# Mutating a minibinder against DNA polymerase III subunit chi

The target was DNA polymerase III subunit chi from Oxalobacter.

Target sequence: MTKIEFRTHIADKINYTCRWVRKAFLNAPDSRIVILSSDRNLLNRLDDALWTFSDSDFLPHAMLGDRLASRSPVLLTYDDQCEMPHHQILVNLSPAIPACYARFDRLIELVSTETADTEAGRQRYVHYRERGYALHHEMAK

Starting minibinder sequence: MTPIEQELFNKMVEDLRAKGYIVQSEPKIVVTPNPSDGTKTYKVNAMFDDKDGKLVFVRQIFVR

Predicted starting complex, target first:
Amino acid sequence: MTKIEFRTHIADKINYTCRWVRKAFLNAPDSRIVILSSDRNLLNRLDDALWTFSDSDFLPHAMLGDRLASRSPVLLTYDDQCEMPHHQILVNLSPAIPACYARFDRLIELVSTETADTEAGRQRYVHYRERGYALHHEMAK
Amino acid sequence: MTPIEQELFNKMVEDLRAKGYIVQSEPKIVVTPNPSDGTKTYKVNAMFDDKDGKLVFVRQIFVR
């Protein structure tokens, strides 16, 4: 059963996501991560940030549908309906419930300080709780 | 891509090919002017296959 973790009070989702991904690979070098957002502009900005945010030890990444997607340890997508090459970790940046979340070992729900995003995150939390998921929650630093 | 950026990427590809690495992506190049001397720092990023065929991220830094 998918383990669901909320990180809330995020001021900057792009910066937080980059730091979370880096920490995940430092702790478990074989990690495979899919990052989902329905906002194409947010994904493009995250793609640029992943190229540049660390000087030394960042893993390859690709957009879903790119030639390198199945070979990349970090995969970015706006489409939660497609078959994914990775099944370990799903990071959700979207306000909606990811259609594919149950196919992953872990779901990481990122919730910003923006009012509409906070409300959408609360609704997702209730959705998972009503379905019997054990939820872990931390405020972002 | 400017002529100097192309030259630096070509150099990266050639240097890494000598080590058995094969380029797999277009470059992402970040150019930062150095305010003290009029030079520029070029961070050239690209994906390669290493000697074992594993996909890796490589960055090289040039000052011109």

All structures and binding outcomes described here were predicted by computer rather than measured.

## Design 1: p.Phe57His

The binder mutation p.Phe57His was predicted to strengthen binding over the starting sequence. Phe57, on the binder's third strand, had rested against target Trp51 and Pro60. Histidine stayed on Trp51 and touched target Phe58 in place of Pro60. Nearby, binder Arg59 also gained contact with Phe58, while losing a hydrogen bond to the backbone of target Asp55.

A smaller, more polar ring may suit this patch, where aromatic side chains lie beside exposed backbone. The His57 design became the parent sequence.

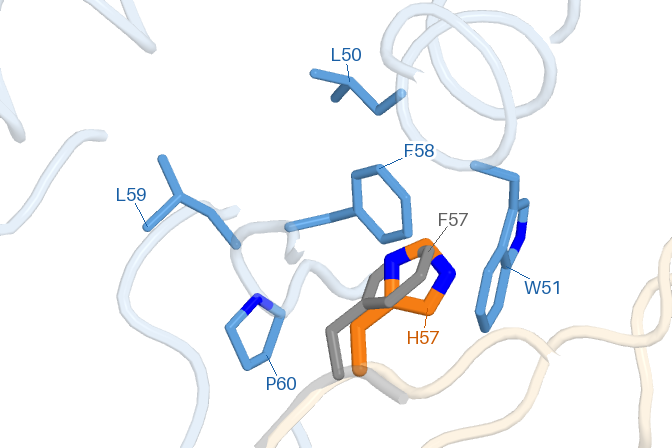
Binder mutation p.Phe57His, with the old side chain in gray, the new one in orange, and target Leu50, Trp51, Phe58, Leu59 and Pro60 in blue. In every panel, a dashed line is a polar contact in that particular model; the description keeps to bonds found in a majority of the models.

## Design 2: p.Met47Tyr

With p.Met47Tyr, computed binding went down sharply. Met47, on the binder's second strand, had packed against target Trp51, Pro60, His61 and Leu68. Tyrosine reached all of these and added hydrogen bonds to the side chain and backbone of His61, so the contacts alone did not explain the loss. A rigid ring may have been too bulky for the space. Met47 stayed in the parent sequence.

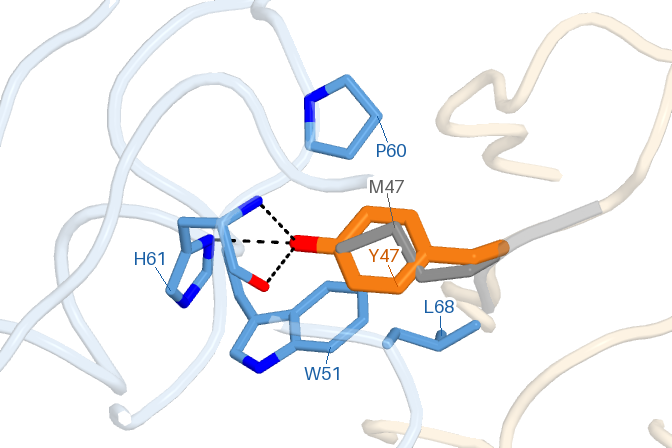
Binder mutation p.Met47Tyr among target Trp51, Pro60, His61 and Leu68.

## Design 3: p.Asn45Gly

The mutation p.Asn45Gly was predicted to be strongly deleterious. Asn45, on the binder's second strand, had leaned on target Trp51, but the glycine variant could not be placed reliably on the target. Glycine has no side chain to offer the tryptophan and tends to destabilize β-strands, and either effect could have contributed. Asn45 was retained.

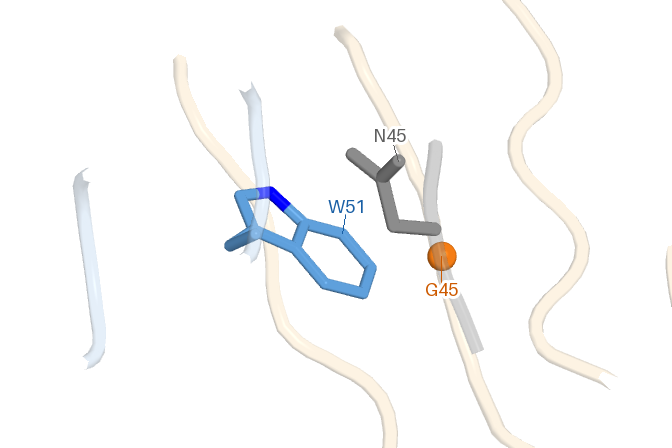
Binder mutation p.Asn45Gly beside target Trp51.

## Design 4: p.Leu55Met

Computed binding fell far below that of the parent sequence with p.Leu55Met. From the binder's third strand, Leu55 had touched target Pro60, Leu68 and Arg71. Methionine kept Leu68 and Arg71 and reached target Ser72, but left Pro60. Binder Gln24 also lost its packing against Leu68.

Both side chains are hydrophobic, so shape was the likelier issue: branched leucine may fill this site better than a linear, flexible chain. The mutation was discarded.

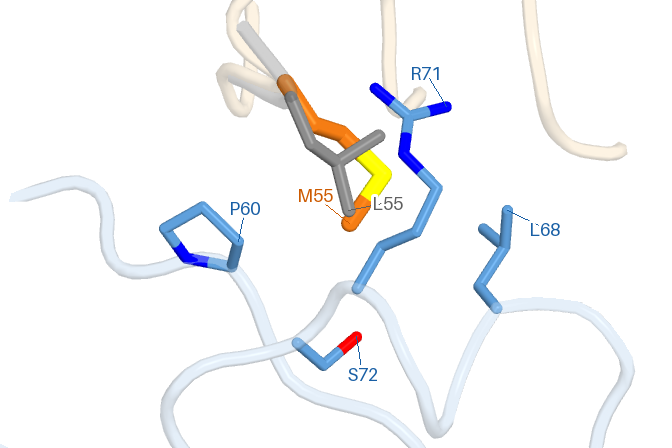
Binder mutation p.Leu55Met with target Pro60, Leu68, Arg71 and Ser72.

## Design 5: p.Asp49Glu

Lengthening an acidic side chain through p.Asp49Glu was predicted to weaken binding. Asp49, on the binder's second strand, had formed a salt bridge with target Arg71, and glutamate formed it too. No lost contact accounted for the result, although a longer chain may pay more to hold the same pairing in place. The parent sequence kept Asp49.

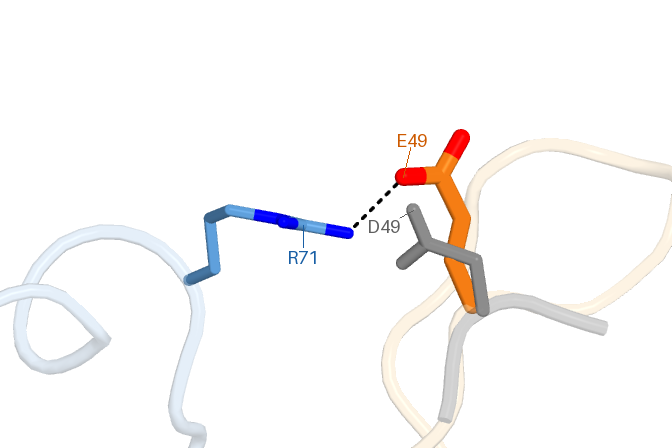
Binder mutation p.Asp49Glu next to target Arg71.

## Design 6: p.Leu55Lys

The next mutation, p.Leu55Lys, sent computed binding steeply down. Where binder Leu55 had nestled against target Pro60, Leu68 and Arg71, lysine gave no dependable bound structure. Its positive charge would plausibly be unwelcome among nonpolar side chains and close to an arginine. Leucine remained.

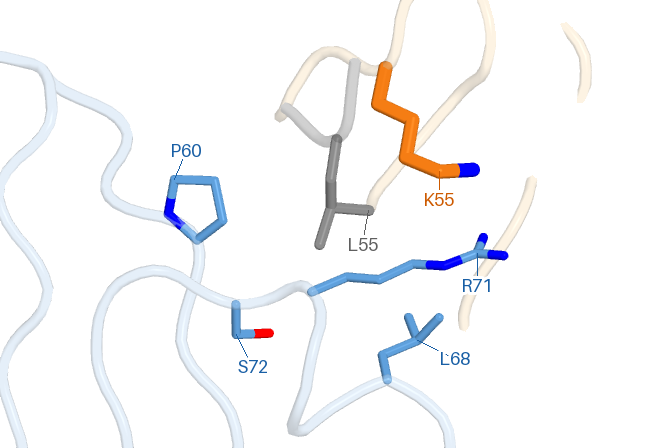
Binder mutation p.Leu55Lys, shown with target Pro60, Leu68, Arg71 and Ser72.

## Design 7: p.Met47Leu

The mutation p.Met47Leu was predicted to be beneficial. On the binder's second strand, leucine preserved methionine's contacts with target Trp51, Pro60 and Leu68 and gave up the one with His61. Meanwhile, binder His57 came to rest against Pro60.

The shorter, less flexible side chain may have let its neighbors settle more closely around the proline. Together with the tyrosine result, this suggested that fit mattered more here than reaching His61. Leu47 joined His57 in the parent sequence.

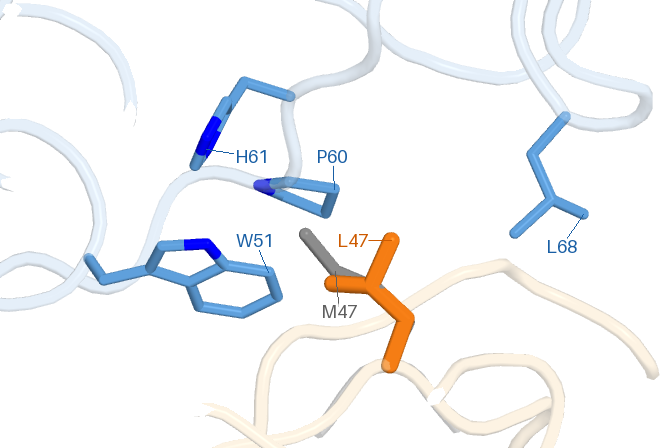
Binder mutation p.Met47Leu among target Trp51, Pro60, His61 and Leu68.

## Design 8: p.Leu55Ala

Shortening a third-strand side chain with p.Leu55Ala was predicted to weaken binding greatly. The modelled complex was too uncertain for its contacts to be read. Alanine's methyl group probably could not span the space that binder Leu55 had filled between target Pro60 and Arg71. With methionine and lysine also faring poorly, the site appeared to favor leucine's combination of size, shape and nonpolar character, and Leu55 was kept.

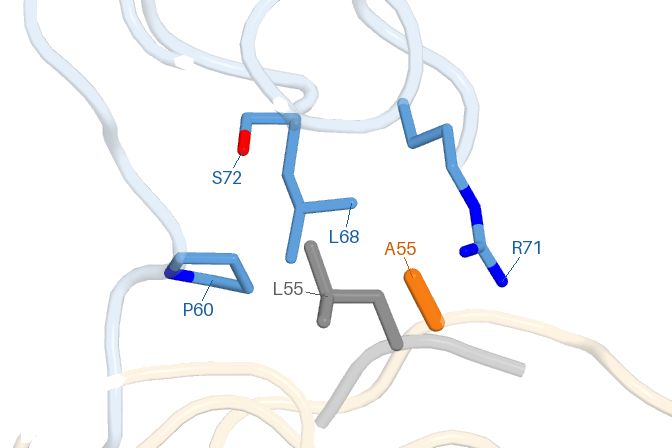
Binder mutation p.Leu55Ala alongside target Pro60, Leu68, Arg71 and Ser72.

## Design 9: p.His57Val

Computed binding went down with p.His57Val. Valine touched the same target residues as histidine, namely Trp51, Phe58 and Pro60, but further along the third strand, binder Arg59 lost its hydrogen bond to the backbone of target Ser54. Histidine may therefore have helped to position the arginine as well as supplying its own packing. His57 stayed.

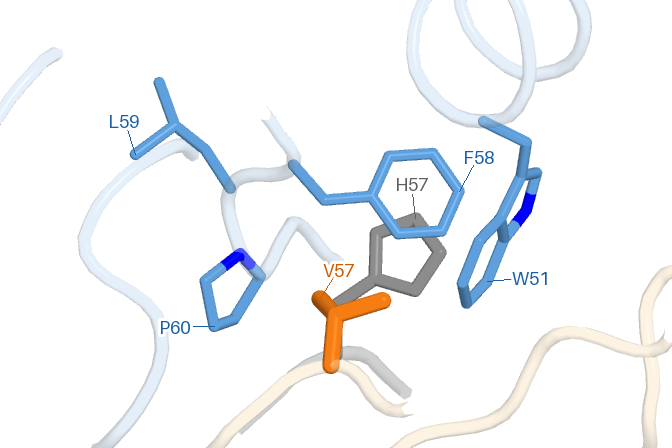
Binder mutation p.His57Val near target Trp51, Phe58, Leu59 and Pro60.

## Design 10: p.Lys28Phe

With p.Lys28Phe, computed binding went up. Lys28, on the binder's first strand, had lain against target Asp48 and Trp51 and made a salt bridge with Asp48. Phenylalanine gave up the charge pair, kept both packing contacts and added target Thr52.

An exposed salt bridge often contributes little because water competes for both charges, and covering this target helix with a broad ring was probably worth more. Phe28 was carried forward with Leu47 and His57.

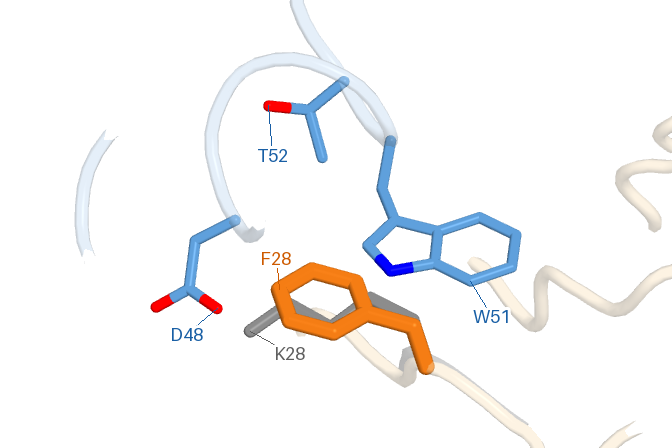
Binder mutation p.Lys28Phe facing target Asp48, Trp51 and Thr52.

## Design 11: p.Leu47Phe

A large drop in computed binding followed p.Leu47Phe. In the current parent sequence, binder Leu47 contacted target Trp51 and Pro60, and phenylalanine kept both while adding His61. As with tyrosine, an aromatic ring at this second-strand position gained contact yet fared much worse. Crowding was a reasonable inference, though the contacts did not demonstrate it. Leu47 was retained.

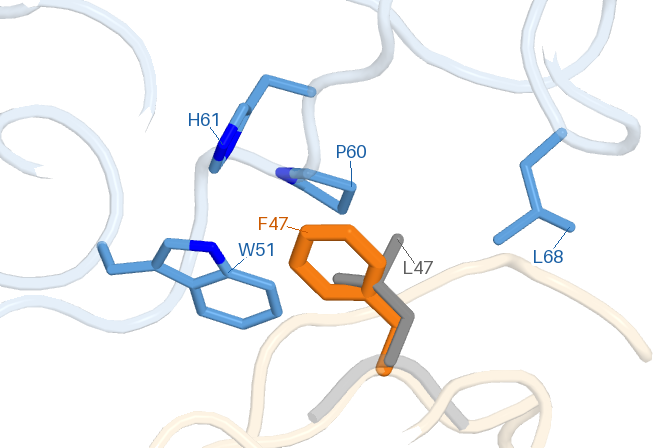
Binder mutation p.Leu47Phe with target Trp51, Pro60, His61 and Leu68.

## Design 12: p.His57Leu

The third-strand mutation p.His57Leu was predicted to be highly deleterious. Leucine still met target Trp51 and Phe58 but exchanged Pro60 for Leu59, and binder Arg59 lost its salt bridge with target Asp55.

Both aliphatic replacements for histidine had thus cost Arg59 a polar interaction. Since phenylalanine had also done less well, a compact polar ring seemed to suit the position better than hydrophobicity alone. The parent sequence was unchanged.

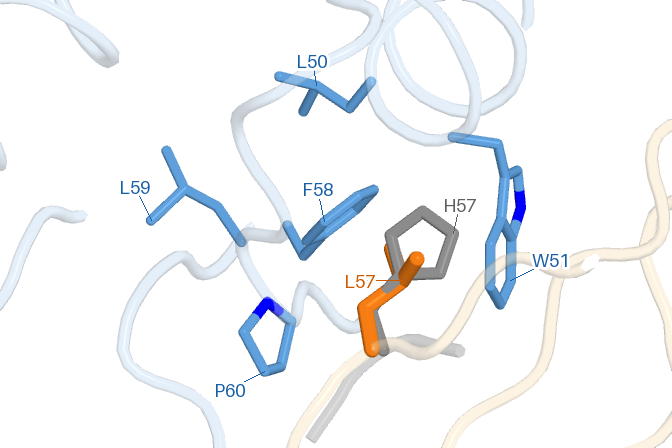
Binder mutation p.His57Leu near target Leu50, Trp51, Phe58, Leu59 and Pro60.

## Design 13: p.Asn45Thr

Binding was predicted to weaken substantially with p.Asn45Thr. Threonine touched target Trp51 as asparagine had, but binder Arg59 no longer hydrogen-bonded to the backbone of target Ser54. Because threonine generally suits β-strands, strand stability was unlikely to explain both this result and the glycine one. Asparagine's particular shape and amide group may have helped to organize the area around Trp51, and it stayed in place.

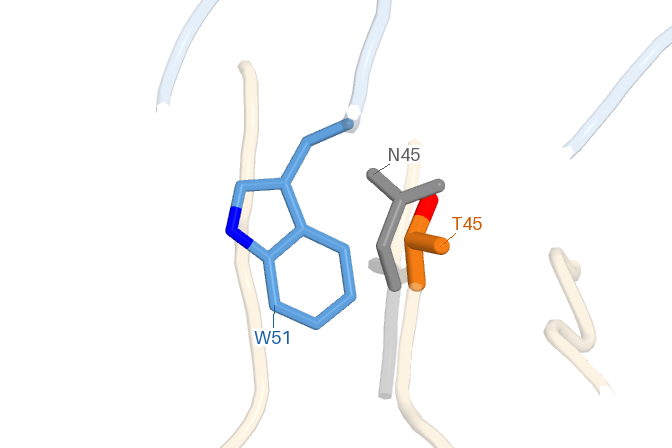
Binder mutation p.Asn45Thr beside target Trp51.

## Design 14: p.Gly53Trp

The mutation p.Gly53Trp brought computed binding far down. Gly53, on the binder's third strand, had used its backbone to hydrogen-bond with target Arg71, whereas no trustworthy arrangement emerged for the tryptophan variant. Glycine can adopt backbone angles that other residues resist, so the substitution may have distorted the segment that met Arg71. It was not adopted.

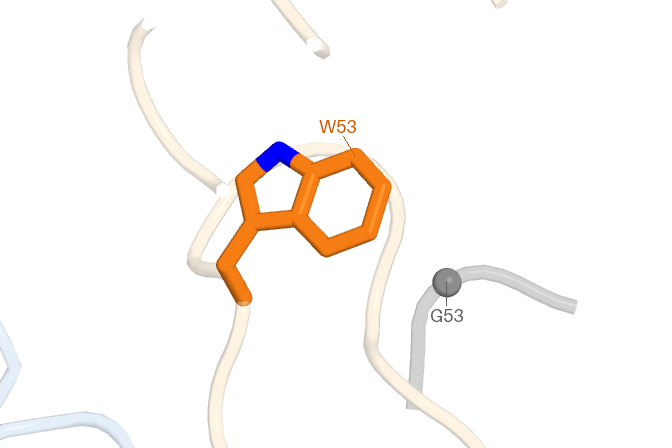
Binder mutation p.Gly53Trp, with the variant overlaid on the pose of the parent sequence and no target residue near enough to draw.

## Design 15: p.Val63Ile

The mutation p.Val63Ile was predicted to be neutral. At this third-strand position near the binder's C-terminus, neither valine nor isoleucine made a consistent contact with the target. Exchanging one β-branched hydrophobic residue for another presumably left the interface undisturbed. The parent sequence kept Val63.

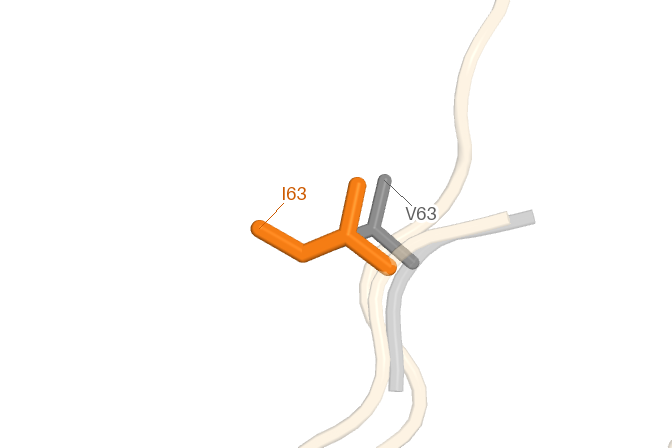
Binder mutation p.Val63Ile, with no target residue close enough to show.

## Design 16: p.Phe28Asn

Computed binding declined with p.Phe28Asn. Binder Phe28 had covered target Asp48, Trp51 and Thr52. Asparagine hydrogen-bonded to Asp48 and still touched Trp51, but the packing against Asp48 and Thr52 was gone. Elsewhere, binder Leu47 regained contact with target Leu68.

Lysine and asparagine had each offered Asp48 a polar partner and each trailed phenylalanine, supporting the idea that nonpolar coverage counted for more here. Phe28 remained.

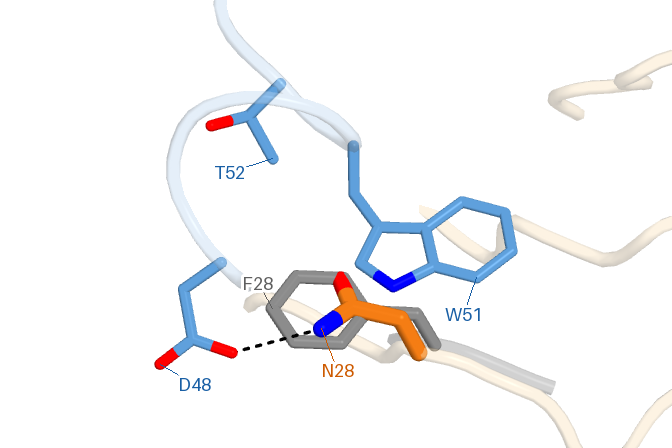
Binder mutation p.Phe28Asn facing target Asp48, Trp51 and Thr52.

## Design 17: p.Arg17Lys

With p.Arg17Lys, computed binding stayed about the same. Position 17 lay in the binder's first helix, where neither residue engaged the target steadily. The mutation also preserved the positive charge, so it probably altered little that the target could sense. Arg17 was left in place.

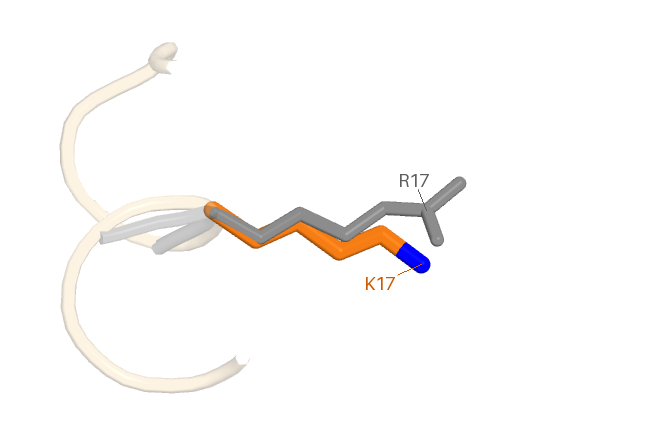
Binder mutation p.Arg17Lys, with no target residue within drawing range.

## The final design and what the target favors

The best design carried p.Lys28Phe/p.Met47Leu/p.Phe57His. It was predicted to bind far more strongly than the starting minibinder, and its interface was modelled with confidence.

Final minibinder sequence: MTPIEQELFNKMVEDLRAKGYIVQSEPFIVVTPNPSDGTKTYKVNALFDDKDGKLVHVRQIFVR

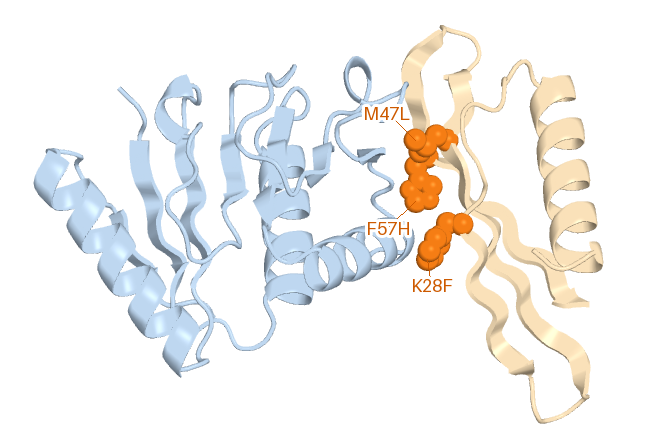
The whole final complex, with the target in pale blue, the binder in pale orange and the side chains from p.Lys28Phe/p.Met47Leu/p.Phe57His as orange spheres.

The predictions favored a binder sheet fitted closely around target Trp51 and Pro60. On the binder, that meant a broad nonpolar ring at position 28, asparagine at 45, branched leucines at 47 and 55, and histidine's small polar ring at 57.

Polar contacts bordered this core. Binder Arg59 paired with target Asp55 and hydrogen-bonded to the backbone of target Trp51 and Ser54, while the binder's short, acidic Asp49 and its Gly53 backbone held target Arg71. From a loop, binder Gln24 hydrogen-bonded to target Arg67. Gln24 and Arg59 were never mutated, so their importance was only inferred from contacts.

The predictions argued against aromatic residues at binder position 47, small, linear or charged replacements at 55, and purely hydrophobic side chains at 57. They also disfavored lysine or asparagine at 28, glycine or threonine at 45, a longer acid at 49 and a bulky residue at 53. Conservative changes away from the interface made little difference. Within it, predicted binding seemed to depend more on a side chain's fit, and its effect on its neighbors, than on added hydrogen bonds or charge pairs.